# Mutating a nanobody against ribonuclease VapC

The target is VapC from Pseudomonadota, a ribonuclease of the kind found in bacterial toxin-antitoxin systems.

Target sequence: MACLLDTDVLIHLRDGDTVIADKVAALDEAVLMSIVSRLELEGGVYREPAYAHVRRARLDAILAAVPTIAFDDEAAAAYGAIVASAGYSRRKLLDRMIAAQALVHRASLATTNGDDYGDVPGLRLLKW

Starting nanobody: EVQLVESGGGLVQAGGSLRLSCVASGITSRLTTMAWYRQPPGNERDWVATIIFKKPAYADSVKGRFTVSRDNAKNTLYLQMNSLEPEDTATYYCWDFNSDIWGQGTLVTVSS

Predicted complex (target, then binder):
């Protein structure tokens, strides 16, 4: 049993949102993050150079405690199955990659934007 | 305003143990993310251990020897250091994730 944190949840954690932090702390299952979410968070560190130091320190603290799962061949096949079911959409690429990883790992996906995942069959959502 | 004060450092023989404390003021009783770092003499500050989401995480160099814990009633972060080695000699700092505040540090010296 595992819970995969969506990118928006991780952004809330990076930014010190105590409500989201309390929800994550209440999880009994293993907590994971996607390499796709890490990619977005890494970019966010350097988006505003004046904040890079504090954002780097905060992201490093998250990375030390939350394992990052890779995007592998099995996840790519699961992504293809999502597209086959829901139709192609370039706009949804990153969300569907994360959803595919959740499906492969039999993990729930914790998110504040659950409506973005309504077209993914079999995905277990924790809507926060 | 958050303030952090470390204590518990000192001189210890290799193989010995110490417990460091970091007392936080200005932090509410809500869960916070805090970490221990250390700065060996003449070197950069290195990560040691973090408590985040009630879960500890450790640098490979201290895993199995060090234990981080927190007492929310006392607003205190602890670092239990066992099986100390001379390379553990450093000034140890605690850090608060949300406020980005560091303590003043406490010196640990491990003699061979």
């Amino acid at each position: 049993m595992a819970c995969l944190l969506d990118t928006d949840v991780l952004i809330h954690l990076r930014d010190g949102d105590t409500v989201i932090a309390d929800k994550v702390a209440a999880l009994d299952e293993a907590v994971l993050m996607s390499i796709v979410s890490r990619l977005e968070l890494e970019g966010g560190v350097y988006r505003e150079p004046a904040y890079a130091h504090v954002r780097r320190a905060r992201l490093d603290a998250i990375l030390a405690a939350v394992p990052t799962i890779a995007f592998d061949d099995e996840a790519a096949a699961a992504y293809g199955a999502i597209v086959a079911s829901a139709g192609y959409s370039r706009r949804k690429l990153l969300d569907r990659m994360i959803a595919a990883q959740a499906l492969v790992h039999r993990a729930s996906l914790a998110t504040t934007n659950g409506d973005d995942y309504g077209d993914v069959p079999g995905l277990r959502l924790l809507k926060w | 305003e958050v303030q952090l004060v470390e204590s518990g450092g000192g001189l210890v023989q290799a193989g010995g143990s110490l417990r460091l404390s970091c007392v936080a003021s200005g932090i509410t009783s809500r869960l916070t993310t805090m970490a221990w770092y250390r700065q060996p003499p003449g070197n950069e500050r290195d990560w040691v251990a973090t408590i985040i989401f009630k879960k500890p995480a450790y640098a490979d160099s201290v895993k199995g020897r060090f234990t981080v814990s927190r007492d929310n009633a006392k607003n205190t972060l602890y670092l239990q250091m066992n099986s100390l080695e001379p390379e553990d000699t450093a000034t140890y700092y605690c850090w608060d994730f949300n406020s980005d505040i560091w303590g003043q540090g406490t010196l640990v010296t491990v003699s061979s």

The site is mostly helical, with nonpolar target residues such as L13, A61, I62 and A65 alongside the charged D22 and R58. All structures, and all verdicts on binding, are computed rather than measured. Numbering runs sequentially along each chain, not by an antibody scheme. Mutations are always in the nanobody, and each mutant is compared with the parent sequence, the best design so far.

1. This mutant changes K to R at position 54 in CDR2 and F to L at position 97 in CDR3. K54 grazes target A25, while F97 lies against target L13, R14, R58, A61 and I62. Might it bind more poorly? Prediction: Yes, poorer binding is expected. No reliable pose emerges. Leucine may be too small to replace the ring, though either mutation could be responsible.

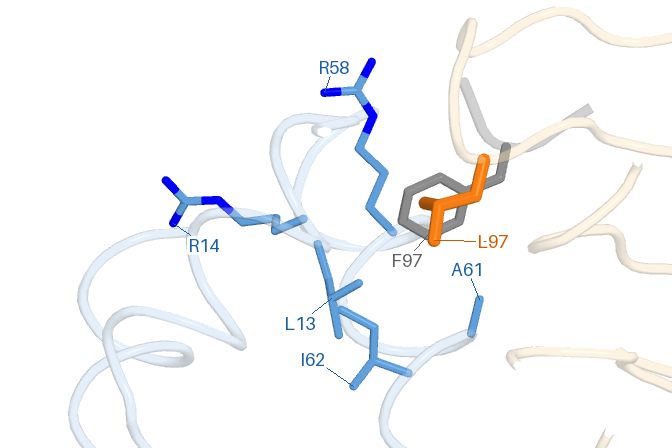
F to L at position 97, with the old side chain gray, the new one orange, and target L13, R14, R58, A61 and I62 blue. Throughout, dashed lines are the polar contacts of just the one model drawn; only those that persist from model to model count as bonds in the text.

2. In CDR2, I52 touches target A61, I62 and A65, while K55 has no stable partner. Is binding gained or reduced with I to L at position 52 and K to T at position 55? Prediction: Gained, and this becomes the parent sequence. L52 keeps only target A65, which T55 also brushes. Nanobody T50 reaches target A61, and nanobody F53 trades target V66 for A25. The loop may settle better, but neither mutation can be credited alone.

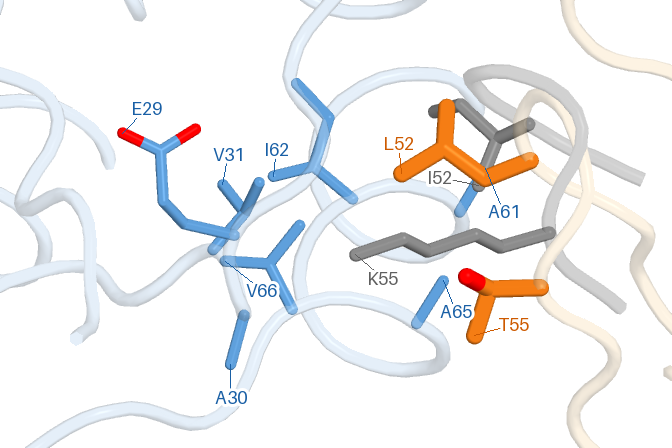
I to L at position 52 and K to T at position 55, near target A61, I62 and A65.

3. Nanobody F97 sits among target L13, A61 and I62. Is F to Y at position 97 worth synthesizing for tighter binding? Prediction: No, it probably binds far worse. The nanobody has no convincing placement, perhaps because this nonpolar patch cannot accommodate a hydroxyl.

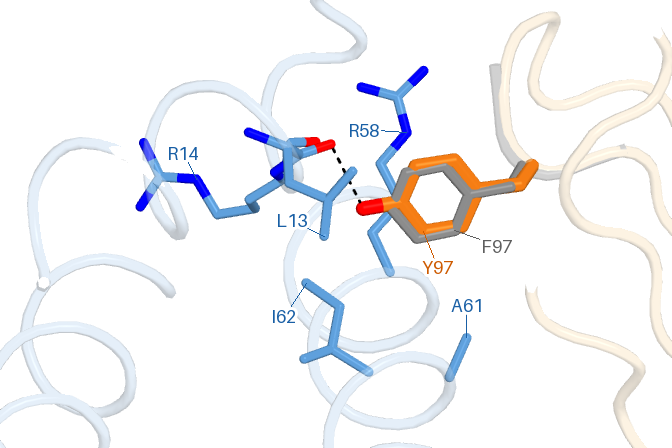
F to Y at position 97, with target L13, R58, A61 and I62.

4. In CDR3, N98 makes a backbone hydrogen bond to target R58, which S99 skims. What do N to F at position 98 and S to P at position 99 do to the complex? Prediction: They weaken it greatly. The pose becomes uncertain. Proline may restrict the loop's backbone, though its effect is not isolated.

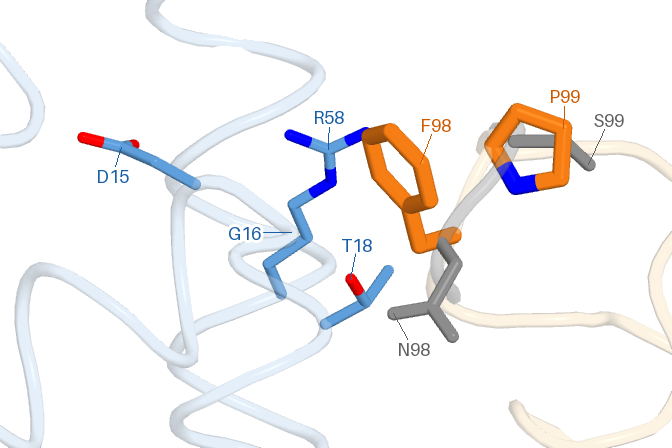
N to F at position 98 and S to P at position 99, near target G16 and R58.

5. Nanobody N98 offers only its backbone bond to target R58. Might N to L at position 98 make binding poorer? Prediction: No, it should bind better, and the mutation is kept. L98 preserves the bond and adds packing against target G16 and A21, which likely outweighs nanobody T50 losing target A61.

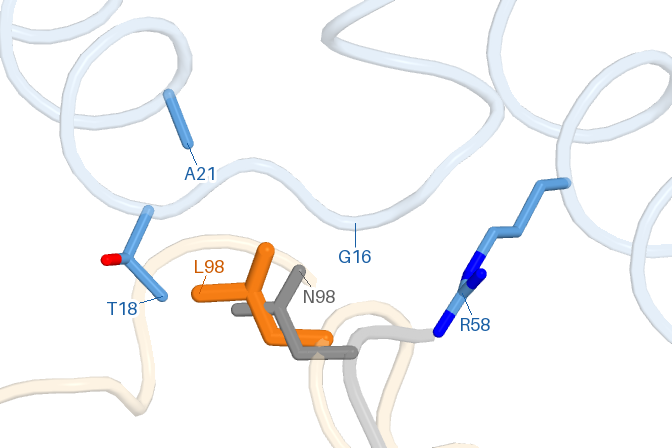
N to L at position 98, with target G16, A21 and R58.

6. T28 in CDR1 has no lasting target contact, and L52 rests on target A65. Is binding gained or reduced with T to N at position 28 and L to F at position 52? Prediction: Gained, and both carry forward. F52 spans target I62, A65 and V66, while N28 remains unengaged. The larger ring plausibly fills this hydrophobic surface better, although it is not tested alone.

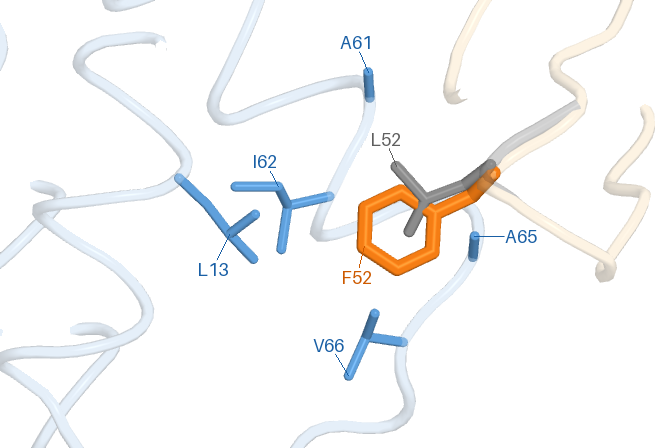
L to F at position 52, with target I62, A65 and V66.

7. Nanobody A57, in CDR2, lies against target A64. Is A to M at position 57 worth making for higher affinity? Prediction: No, much weaker binding is expected. M57 touches target A64 and A65, and nanobody F52 gains target A61, so the contacts do not explain the loss.

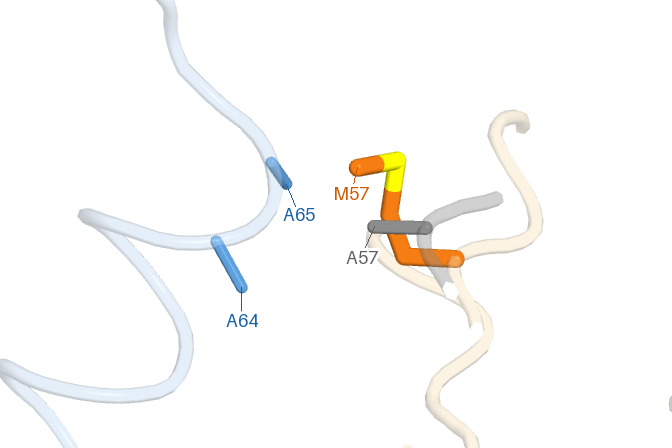
A to M at position 57, beside target A64 and A65.

8. W95 in CDR3 covers target A57, R58 and A61. What does W to L at position 95 do to the strength of the complex? Prediction: It weakens it sharply. No dependable pose is found. Leucine probably cannot cover the helix as the broad indole ring does.

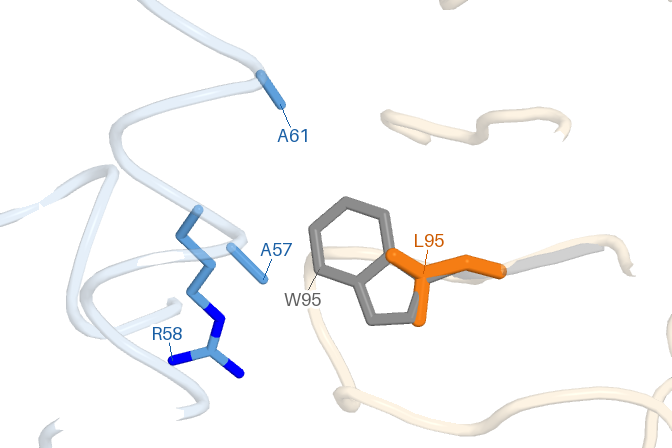
W to L at position 95, with the designs superimposed beside target A57, R58 and A61.

9. Nanobody T55 brushes target A65, and W95 lies across target A57, R58 and A61. Might T to F at position 55 with W to F at position 95 bind more poorly? Prediction: Yes, far more poorly. The pose shifts, with F55 meeting target L13, A61 and A65 while F95 disengages. Nanobody W47, F52 and F53 lose target A64, V66 and V24, respectively. Added bulk at 55, the smaller ring at 95, or both may displace the nanobody.

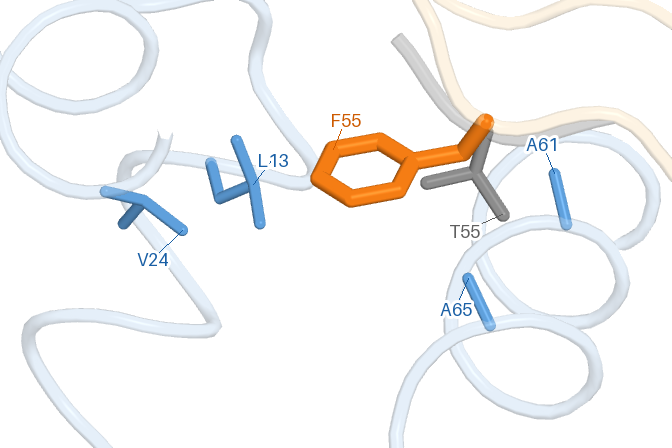
T to F at position 55, with the designs superimposed beside target L13, A61 and A65.

10. Nanobody F53 contacts target L13, A21, V24 and A25, while F97 occupies the patch around target A61 and I62. Is binding gained or reduced with F to W at position 53 and F to D at position 97? Prediction: Greatly reduced. The nanobody cannot be placed reliably. Burying a charge at 97 is likely costly, and W53 may also crowd its neighbors.

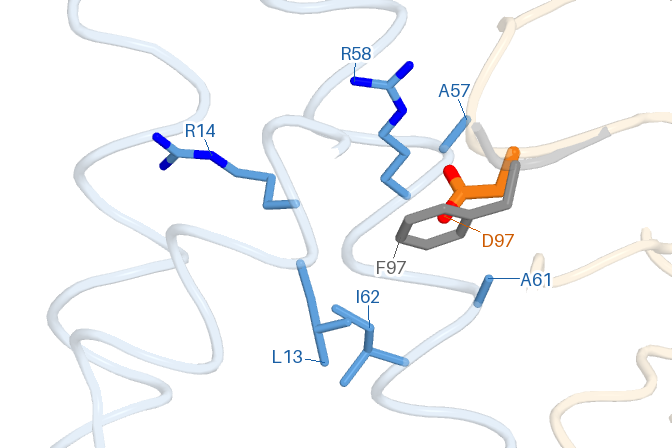
F to D at position 97, with the designs superimposed beside target L13, R58, A61 and I62.

11. Nanobody L98 touches target G16 and has a backbone bond to target R58. Is L to Y at position 98 worth synthesizing for tighter binding? Prediction: Probably not, as binding looks unchanged, and the parent sequence stays. Y98 keeps both interactions, suggesting that the ring fits but adds little.

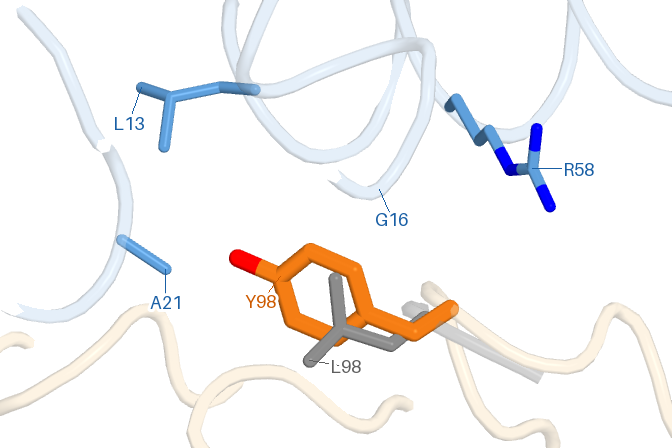
L to Y at position 98, with target G16, A21 and R58.

12. Nanobody F53 nestles against target L13, A21, V24 and A25. What does F to Y at position 53 do to the complex? Prediction: It weakens it severely. Y53 retains only target A25, and nanobody F52 loses target I62. The hydroxyl probably forces the ring out of its nonpolar seat.

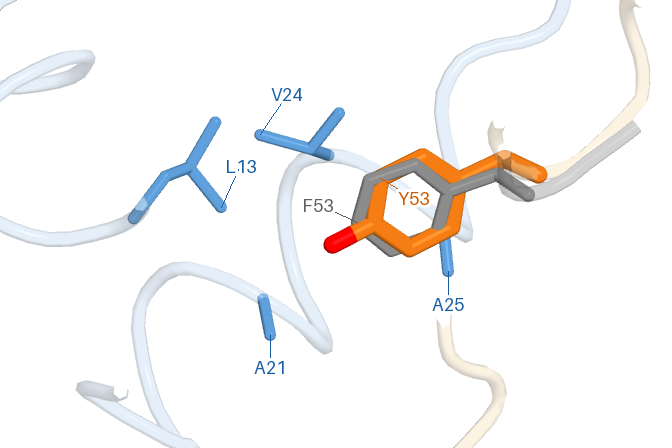
F to Y at position 53, with target L13, A21, V24 and A25.

13. T32 in CDR1 makes no consistent target contact. Might T to Y at position 32 make binding poorer? Prediction: No, it should bind better, and Y32 joins the parent sequence. It lies along target A21, D22 and A25 and hydrogen bonds to D22. The longer side chain seems to bridge a gap that threonine cannot.

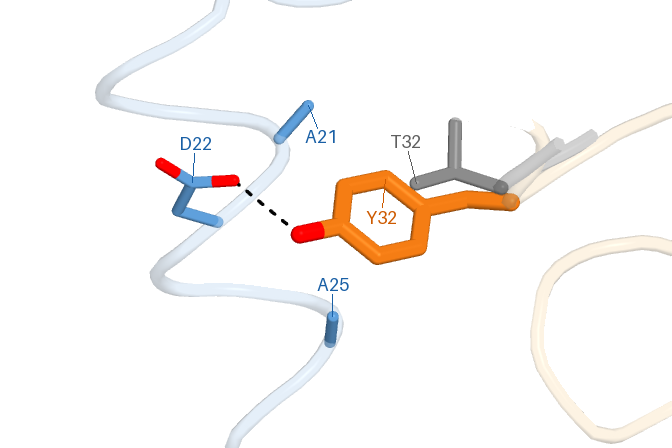
T to Y at position 32, with target A21, D22 and A25.

14. Nanobody L98 now touches target G16 and A21. Is binding gained or reduced with L to Q at position 98? Prediction: Neither, so L98 stays. Q98 loses target A21 but packs against target G16, hydrogen bonds to its backbone and keeps the backbone bond to target R58. Reaching G16, as L, Y and Q all do, may matter more than polarity.

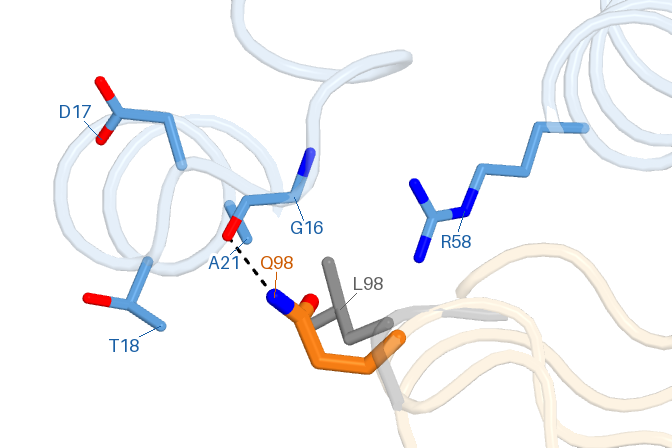
L to Q at position 98, with target G16, A21 and R58.

15. Nanobody Y32 engages target A21, D22 and A25. Is Y to L at position 32 worth making for higher affinity? Prediction: No, it probably binds far worse. L32 reaches only target A25, suggesting that tyrosine's reach, its hydrogen bond or both are important.

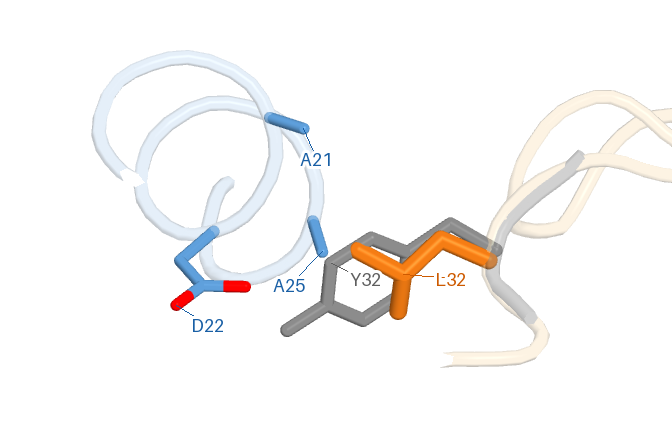
Y to L at position 32, with target A21, D22 and A25.

16. R30 in CDR1 touches target T18 and forms a salt bridge with target D22, while nanobody K54 hydrogen bonds to the backbone of target L27. What do R to N at position 30 and K to F at position 54 do to the complex? Prediction: They weaken it greatly. N30 disengages and F54 only grazes target A25. The lost polar bonds are the likely cause, though their shares cannot be separated.

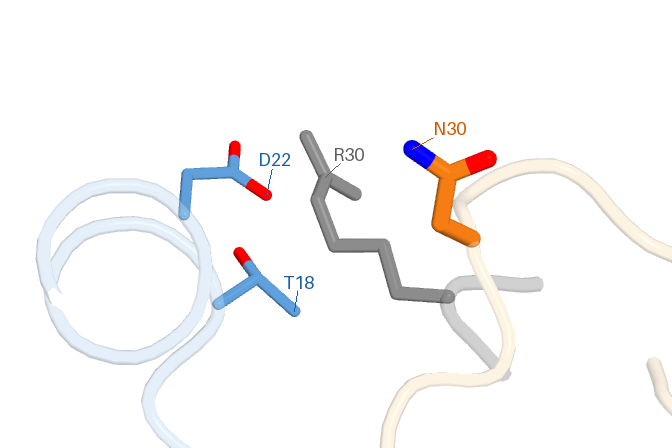
R to N at position 30, with target T18 and D22.

The best design is mutant 13, predicted to bind far better than the start. It carries N28, Y32, F52, T55 and L98.

Final nanobody: EVQLVESGGGLVQAGGSLRLSCVASGINSRLYTMAWYRQPPGNERDWVATIFFKTPAYADSVKGRFTVSRDNAKNTLYLQMNSLEPEDTATYYCWDFLSDIWGQGTLVTVSS

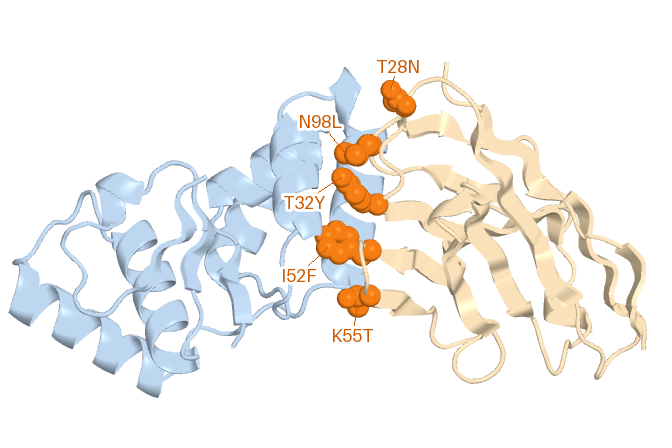
The final complex, with the target pale blue, the nanobody pale orange, and side chains that differ from the start as orange spheres.

The predictions favor a binder with an aromatic core: F52, F53 and F97 around target L13 and the nearby nonpolar helix faces, and W95 over target A57, R58 and A61. At the polar rim, they favor R30 and Y32 bonding to target D22, with K54 reaching the backbone of target L27. Binder position 98 accepts L, Y or Q, each touching target G16 and preserving the backbone bond to target R58, while binder position 57 does better as alanine than as methionine. The predictions argue against a hydroxyl on the rings at 53 or 97 and against leucine at 32 or 95. Less certainly, since they come from paired mutations, they also disfavor a charge at 97, bulk at 55 and proline at 99.